User: The target is CO dehydrogenase/acetyl-CoA synthase complex subunit epsilon: MAYIPPWQTGAVYGAHMALPIKGEAAGVLIMRAKNPLLVIGHEAKDAKVGEQGYLNFLVRLARTCNLPVVATANLVKELKARKLRQVYSISALELLNKLHSPEWSVNGLGRHDLVIFAGLQYQLQMQILSSIKHFAKGIKTMTLDRYFYANADYSFPNLSEETWQSTLNSLLSSVEEFRRKMKSVS

The starting design is a 63-residue minibinder: DSEMERLIEDLKKNIERLEEELDELMDDPDASPEEKLAIIKDLKNAYKLYFKYAEKFQESRRQ

This is the structural model for those sequences.
């Protein structure tokens, strides 16, 4: 794990630096969450994971885990065209304001105990992560981007493109196994 | 089989305990990354064990 002193980043008072995790652990954390939320930013549209787009991975994740998705308006149309049913157009700053309310959720199924960020502009994503860690008791954050986000609760470490691809594939395999097992026991 | 049902319930309670411990560690400024990762590993293994016995219980009920 690369150490980043709190005074060199947007670290919050009393907050821990993000826990660096691997793909399988990310999958367990997502599947055990009670009402996880996926937040997709503009930069996810053009990012690549191997030969496929990062947005394609995020759509697969949302479908596999049945996640509600918050996205900017210009992505919402694309995500709905990819047949995601639970897509909401909420700006990043409006989302932050909503998350300060302990009773709010985008889908009415109780507070989002895990909020997963992917592809917001770096500085904005760090600022939102810092604010949530500081103000939003009961919410943990996770980032899926290739670079370490110290202000998240869970983050991948800085990864090469190849390792990022394998990490995301491991994450998807983990959530698929978990979902299959959940179905077999119900 | 009431013994299998009790085992499955005990496994559920262990998962709940580990989830509470993880939540506490993630909010504890003195908790090390190693302690947090160990609990996540324990939670993963607890889910695997729960699924193993819950699947066997469902299979026995269908027969």
């Amino acid at each position: 794990m690369a150490y980043i002193p709190p005074w060199q980043t947007g670290a919050v008072y009393g907050a821990h630096m993000a826990l660096p995790i691997k793909g399988e652990a990310a999958g367990v954390l997502i599947m055990r969450a009670k009402n996880p939320l996926l937040v997709i930013g503009h930069e996810a549209k053009d990012a690549k994971v191997g030969e496929q787009g990062y947005l394609n991975f995020l759509v697969r994740l949302a479908r596999t885990c049945n996640l509600p998705v918050v996205a900017t308006a210009n992505l919402v149309k694309e995500l709905k065209a990819r047949k995601l049913r639970q897509v909401y157009s909420i700006s990043a700053l409006e989302l932050l304001n909503k998350l300060h309310s302990p009773e709010w959720s985008v889908n009415g199924l109780g507070r989002h105990d895990l909020v997963i960020f992917a592809g917001l502009q770096y500085q904005l994503q760090m600022q939102i992560l810092s604010s949530i860690k500081h103000f939003a008791k009961g919410i943990k954050t996770m980032t899926l981007d290739r670079y370490f986000y110290a202000n998240a609760d869970y983050s991948f470490p800085n990864l090469s493109e190849e390792t990022w691809q394998s990490t995301l594939n491991s994450l998807l395999s983990s959530v698929e196994e978990f979902r299959r097992k959940m179905k077999s026991v119900s | 089989d009431s013994e299998m049902e009790r085992l499955i319930e005990d496994l559920k309670k262990n998962i709940e305990r580990l989830e509470e411990e993880l939540d506490e560690l993630m909010d504890d400024p003195d908790a090390s990354p190693e302690e947090k990762l160990a609990i996540i590993k324990d939670l993963k293994n607890a889910y695997k064990l729960y699924f193993k016995y819950a699947e066997k219980f469902q299979e026995s009920r269908r027969q």

Where does it sit?

Expert: All structures and binding effects here are computed, not measured. On binder helix 1, D23 and D27 form salt bridges with target R32 and K140, while M26 rests against target D153 and Y154. Helix 2 runs from target L19, past A25, V28 and L29, to the target's C-terminal helix, where binder F51 nestles among F178, K181, M182 and V185.

User: What does M26S/K48E do in the first round?

Expert: The predicted effect is strongly negative. Binder M26 covers target D153 and Y154, K48 has no stable partner, and the variant cannot be placed reliably. Serine is probably too small to replace methionine, though the charge reversal may contribute.

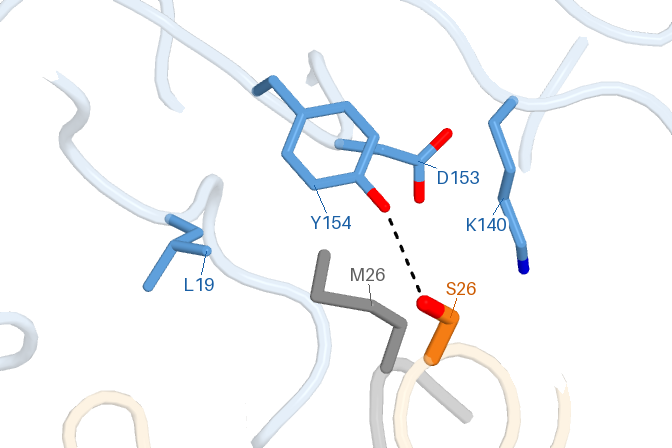
M26S near target L19, K140, D153 and Y154, with the old side chain gray, the new one orange and target residues blue. Only one of the repeated predictions is pictured each time, with dashes for its possible hydrogen bonds; the text goes by what most predictions agree on, which may be fewer bonds.

User: And L22M/F51L?

Expert: It scores below the start. Binder M22 leans more fully on target L29 and R32, and Y47 gains target V28, but L51 no longer reaches target V185 and M26 loses target D153 and Y154. The lost packing seems to outweigh the gains.

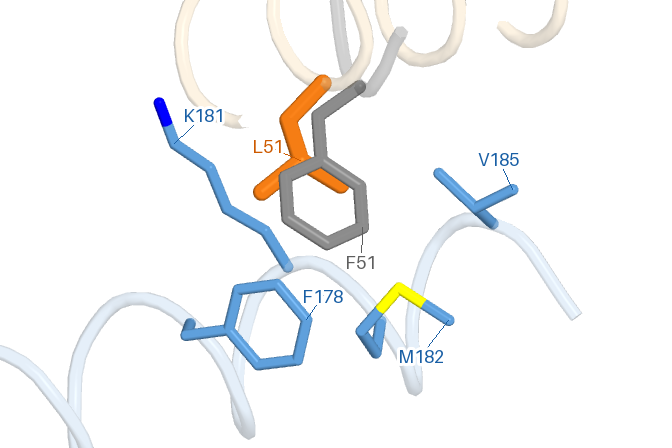
F51L among target F178, K181, M182 and V185.

User: What about D27N/P29L?

Expert: The pair is predicted to be harmless, without benefit, so it is not kept. Binder N27 replaces the salt bridge to target K140 with a hydrogen bond, loop residue L29 engages target H16, and K48 pairs with target E24. These changes may offset one another.

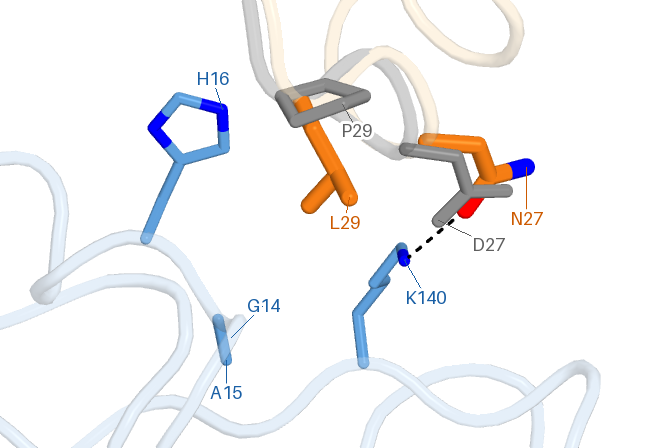
D27N/P29L with target G14, A15, H16 and K140.

User: How does D23N/P33L fare?

Expert: It comes out far behind in the prediction, with no dependable placement. Binder P33 only grazes target L19, whereas D23 pairs with target R32. Removing that negative charge is a plausible cause, but this round does not isolate it.

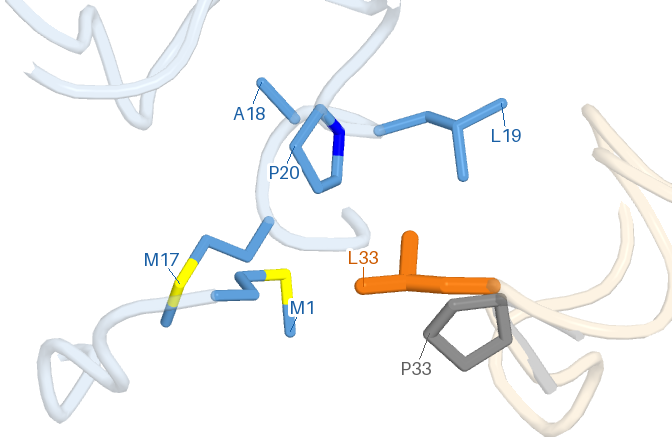
P33L, overlaid on the earlier pose, near target M1, M17, A18, L19 and P20.

User: And E55R?

Expert: It scores level with the start. Binder E55 forms a salt bridge with target K181 and a hydrogen bond with S184, while arginine merely brushes S184 and V185. Those polar links apparently contribute little.

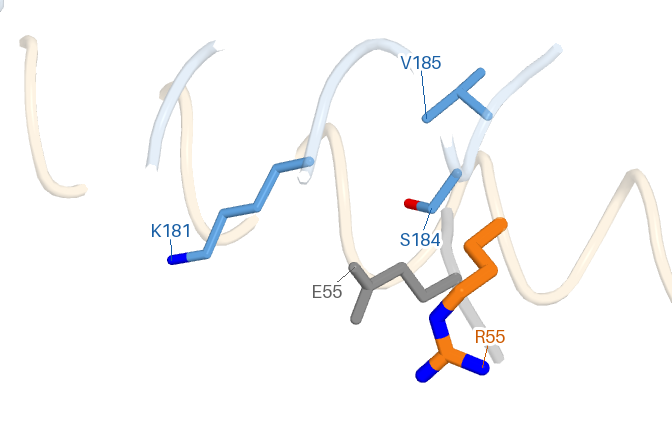
E55R beside target K181, S184 and V185.

User: What happens with D23V?

Expert: This mutation is predicted to be very harmful, and the binder's position becomes uncertain. Valine cannot pair with target R32, and since nothing else is mutated, the aspartate itself appears important.

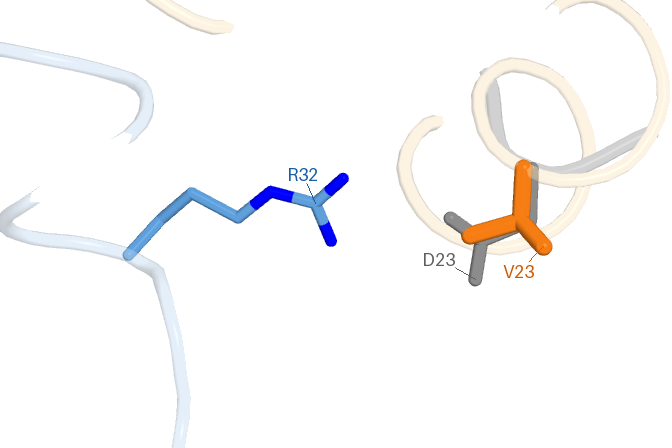
D23V, overlaid on the earlier pose, beside target R32.

User: And D28I/A31L?

Expert: It scores far below the start and has no trustworthy pose. Neither original residue, both in the binder's loop, holds steadily to the target, so contacts do not explain this result.

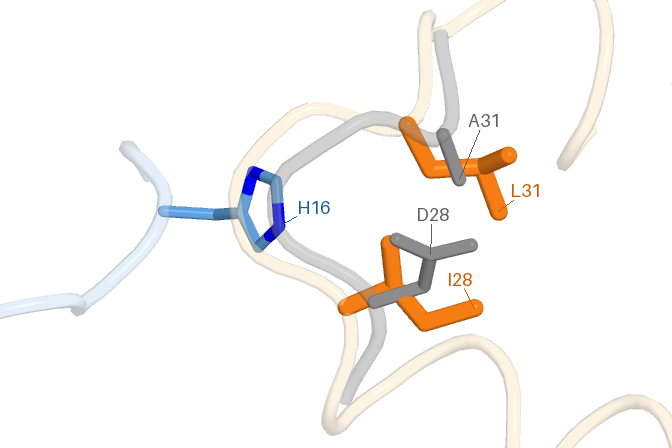
D28I/A31L, overlaid on the earlier pose, near target H16.

User: What does D23E/K48M give?

Expert: A large negative predicted effect, with no clear docking position. Glutamate keeps the charge that pairs with target R32 but is longer, so the salt bridge may depend on exact reach. However, binder K48, despite lacking a steady contact, is also mutated in the first round and could matter.

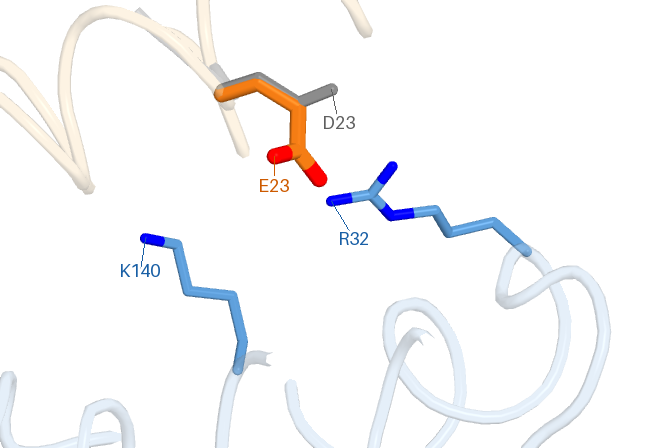
D23E, overlaid on the earlier pose, with target R32 and K140.

User: How about L37I/F51D?

Expert: The prediction puts it far behind and settles on no pose. Originally, binder L37 touches target L19 and F51 fills the patch around target F178. Putting a charge in that greasy patch is likely costlier than swapping leucine for its isomer.

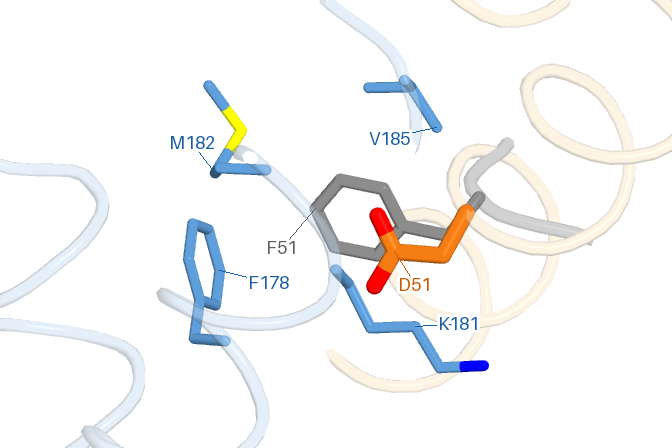
F51D, overlaid on the earlier pose, among target F178, K181, M182 and V185.

User: And K44H/Q58Y?

Expert: Together they are predicted to be very harmful. Binder K44 pairs with target E24 and lies against V28, while Q58 hydrogen-bonds to the backbone of target V185. Rings may suit these spots less than flexible chains do, but the new contacts cannot be modelled reliably, and either mutation could be responsible.

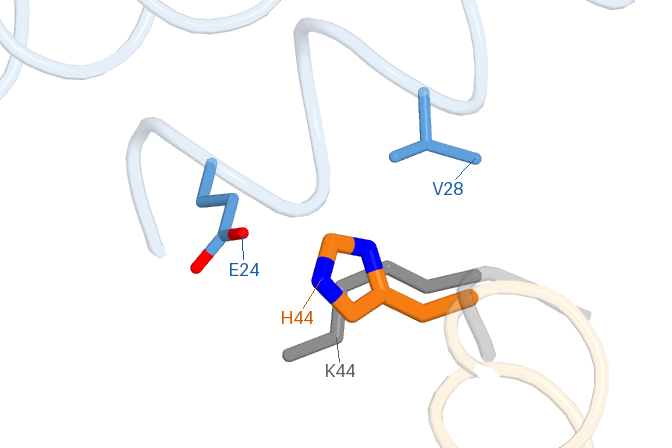
K44H, overlaid on the earlier pose, beside target E24 and V28.

User: What about D30Y?

Expert: The predicted effect is neutral, leaving the start as the best design so far. Neither side chain at this binder loop position makes lasting contact with the target.

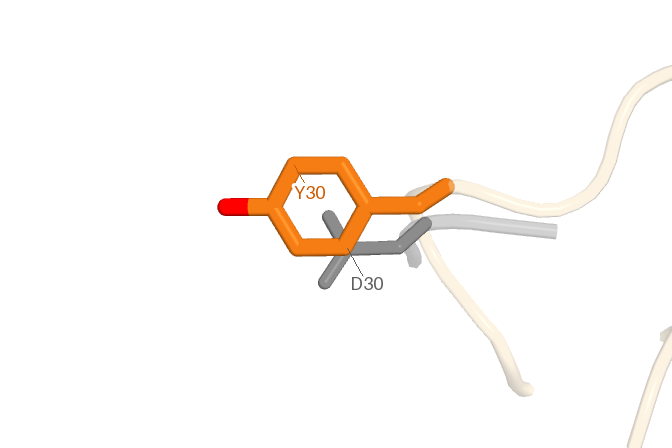
D30Y, with no target residue close enough to draw.

User: How does P33N/Q58K do?

Expert: It comes out ahead in the prediction and becomes the best design so far. Binder N33 settles against target L19, which proline only skims. At the other end of helix 2, K58 hydrogen-bonds to the backbone of target S184 and S186 instead of V185, a natural role for lysine's amino group. Either mutation, or both, may supply the gain.

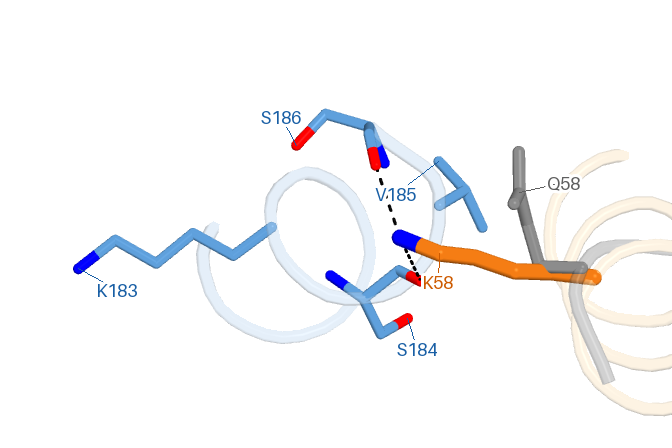
Q58K with target K183, S184, V185 and S186.

User: What does adding M26H to that design do?

Expert: It scores far below the best design so far. Methionine spans target L19, D153 and Y154. Histidine touches K140 and hydrogen-bonds to Y154 but gives up L19 and D153, suggesting that flexible, nonpolar packing is worth more here than a polar bond.

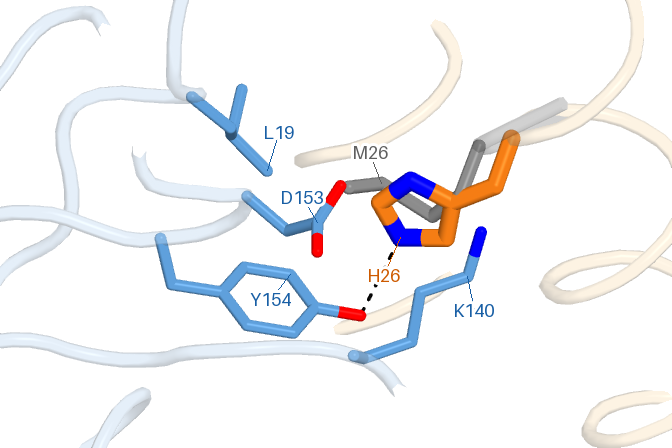
M26H near target L19, K140, D153 and Y154.

User: And E55K?

Expert: It is predicted to be harmless but no help, and is not kept. Like arginine, lysine loses the links to target K181 and S184, again suggesting they are dispensable.

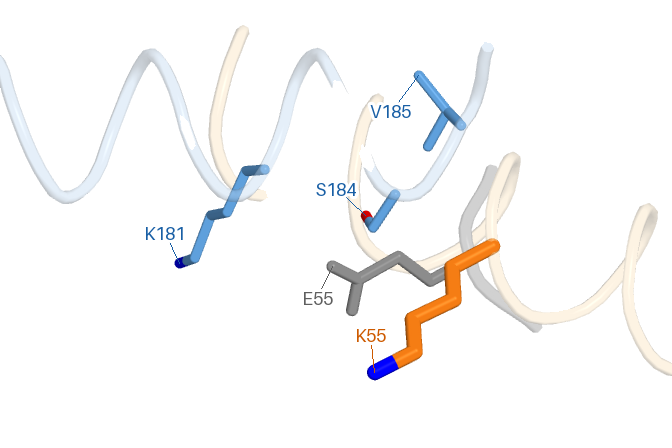
E55K beside target K181, S184 and V185.

User: What about E19D?

Expert: The predicted effect is positive, and the mutation joins the best design so far. On binder helix 1, E19 hardly meets target R32, whereas D19 forms a salt bridge with it alongside binder D23. The shorter side chain presumably positions the same charge better.

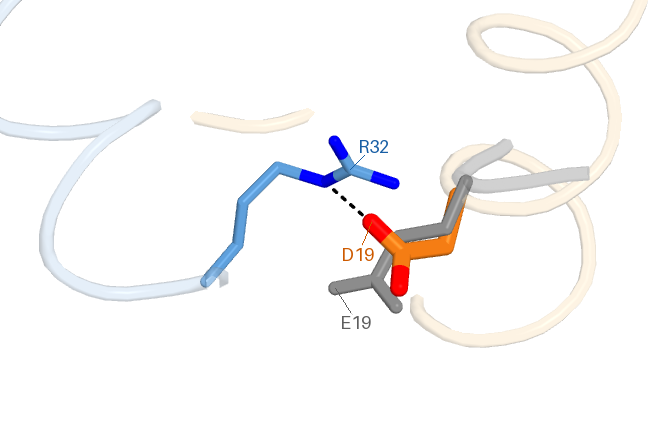
E19D beside target R32.

User: And M26L/L37H?

Expert: It falls far behind in the prediction. Binder L26 touches target K140 and Y154 but loses L19 and D153. Binder H37 keeps target L19 and adds a hydrogen bond to the P20 backbone, while K58 loses its bond to target S184. The resemblance to M26H points toward position 26, though L37H may share the blame.

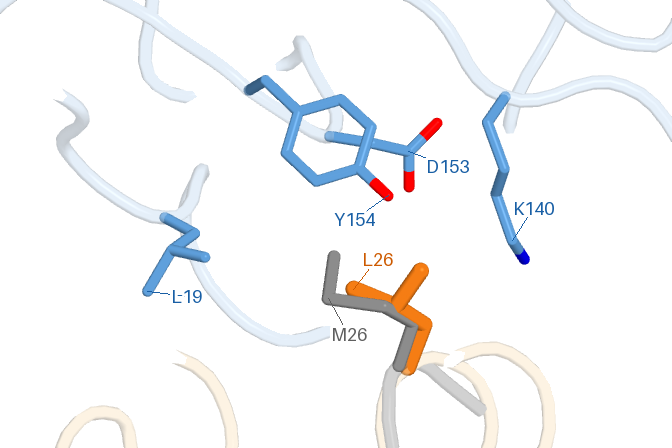
M26L near target L19, K140, D153 and Y154.

User: Which design is best overall?

Expert: The one carrying E19D/P33N/Q58K, which scores far above the start and has a confidently predicted interface: DSEMERLIEDLKKNIERLDEELDELMDDPDASNEEKLAIIKDLKNAYKLYFKYAEKFKESRRQ

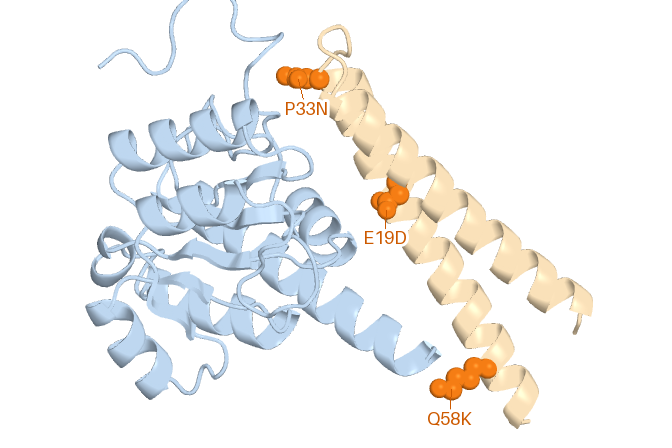
The final complex, with the target pale blue, the binder pale orange and the E19D/P33N/Q58K side chains as orange spheres.

User: What does this target want from a binder?

Expert: The predictions favor aspartates at binder positions 19 and 23, both facing target R32, and methionine at 26 across target L19, D153 and Y154. Single mutations support each of these choices. On the weaker evidence of paired mutations, they also favor phenylalanine at 51 against the target's C-terminal helix, with N33 and K58 holding the ends of binder helix 2. Binder position 55 tolerates charge reversal, and 30 accepts tyrosine.

The changes to avoid are replacing binder D23 or M26 and, less certainly, shrinking or charging F51. The pairs D28I/A31L and K44H/Q58Y are also strongly disfavored.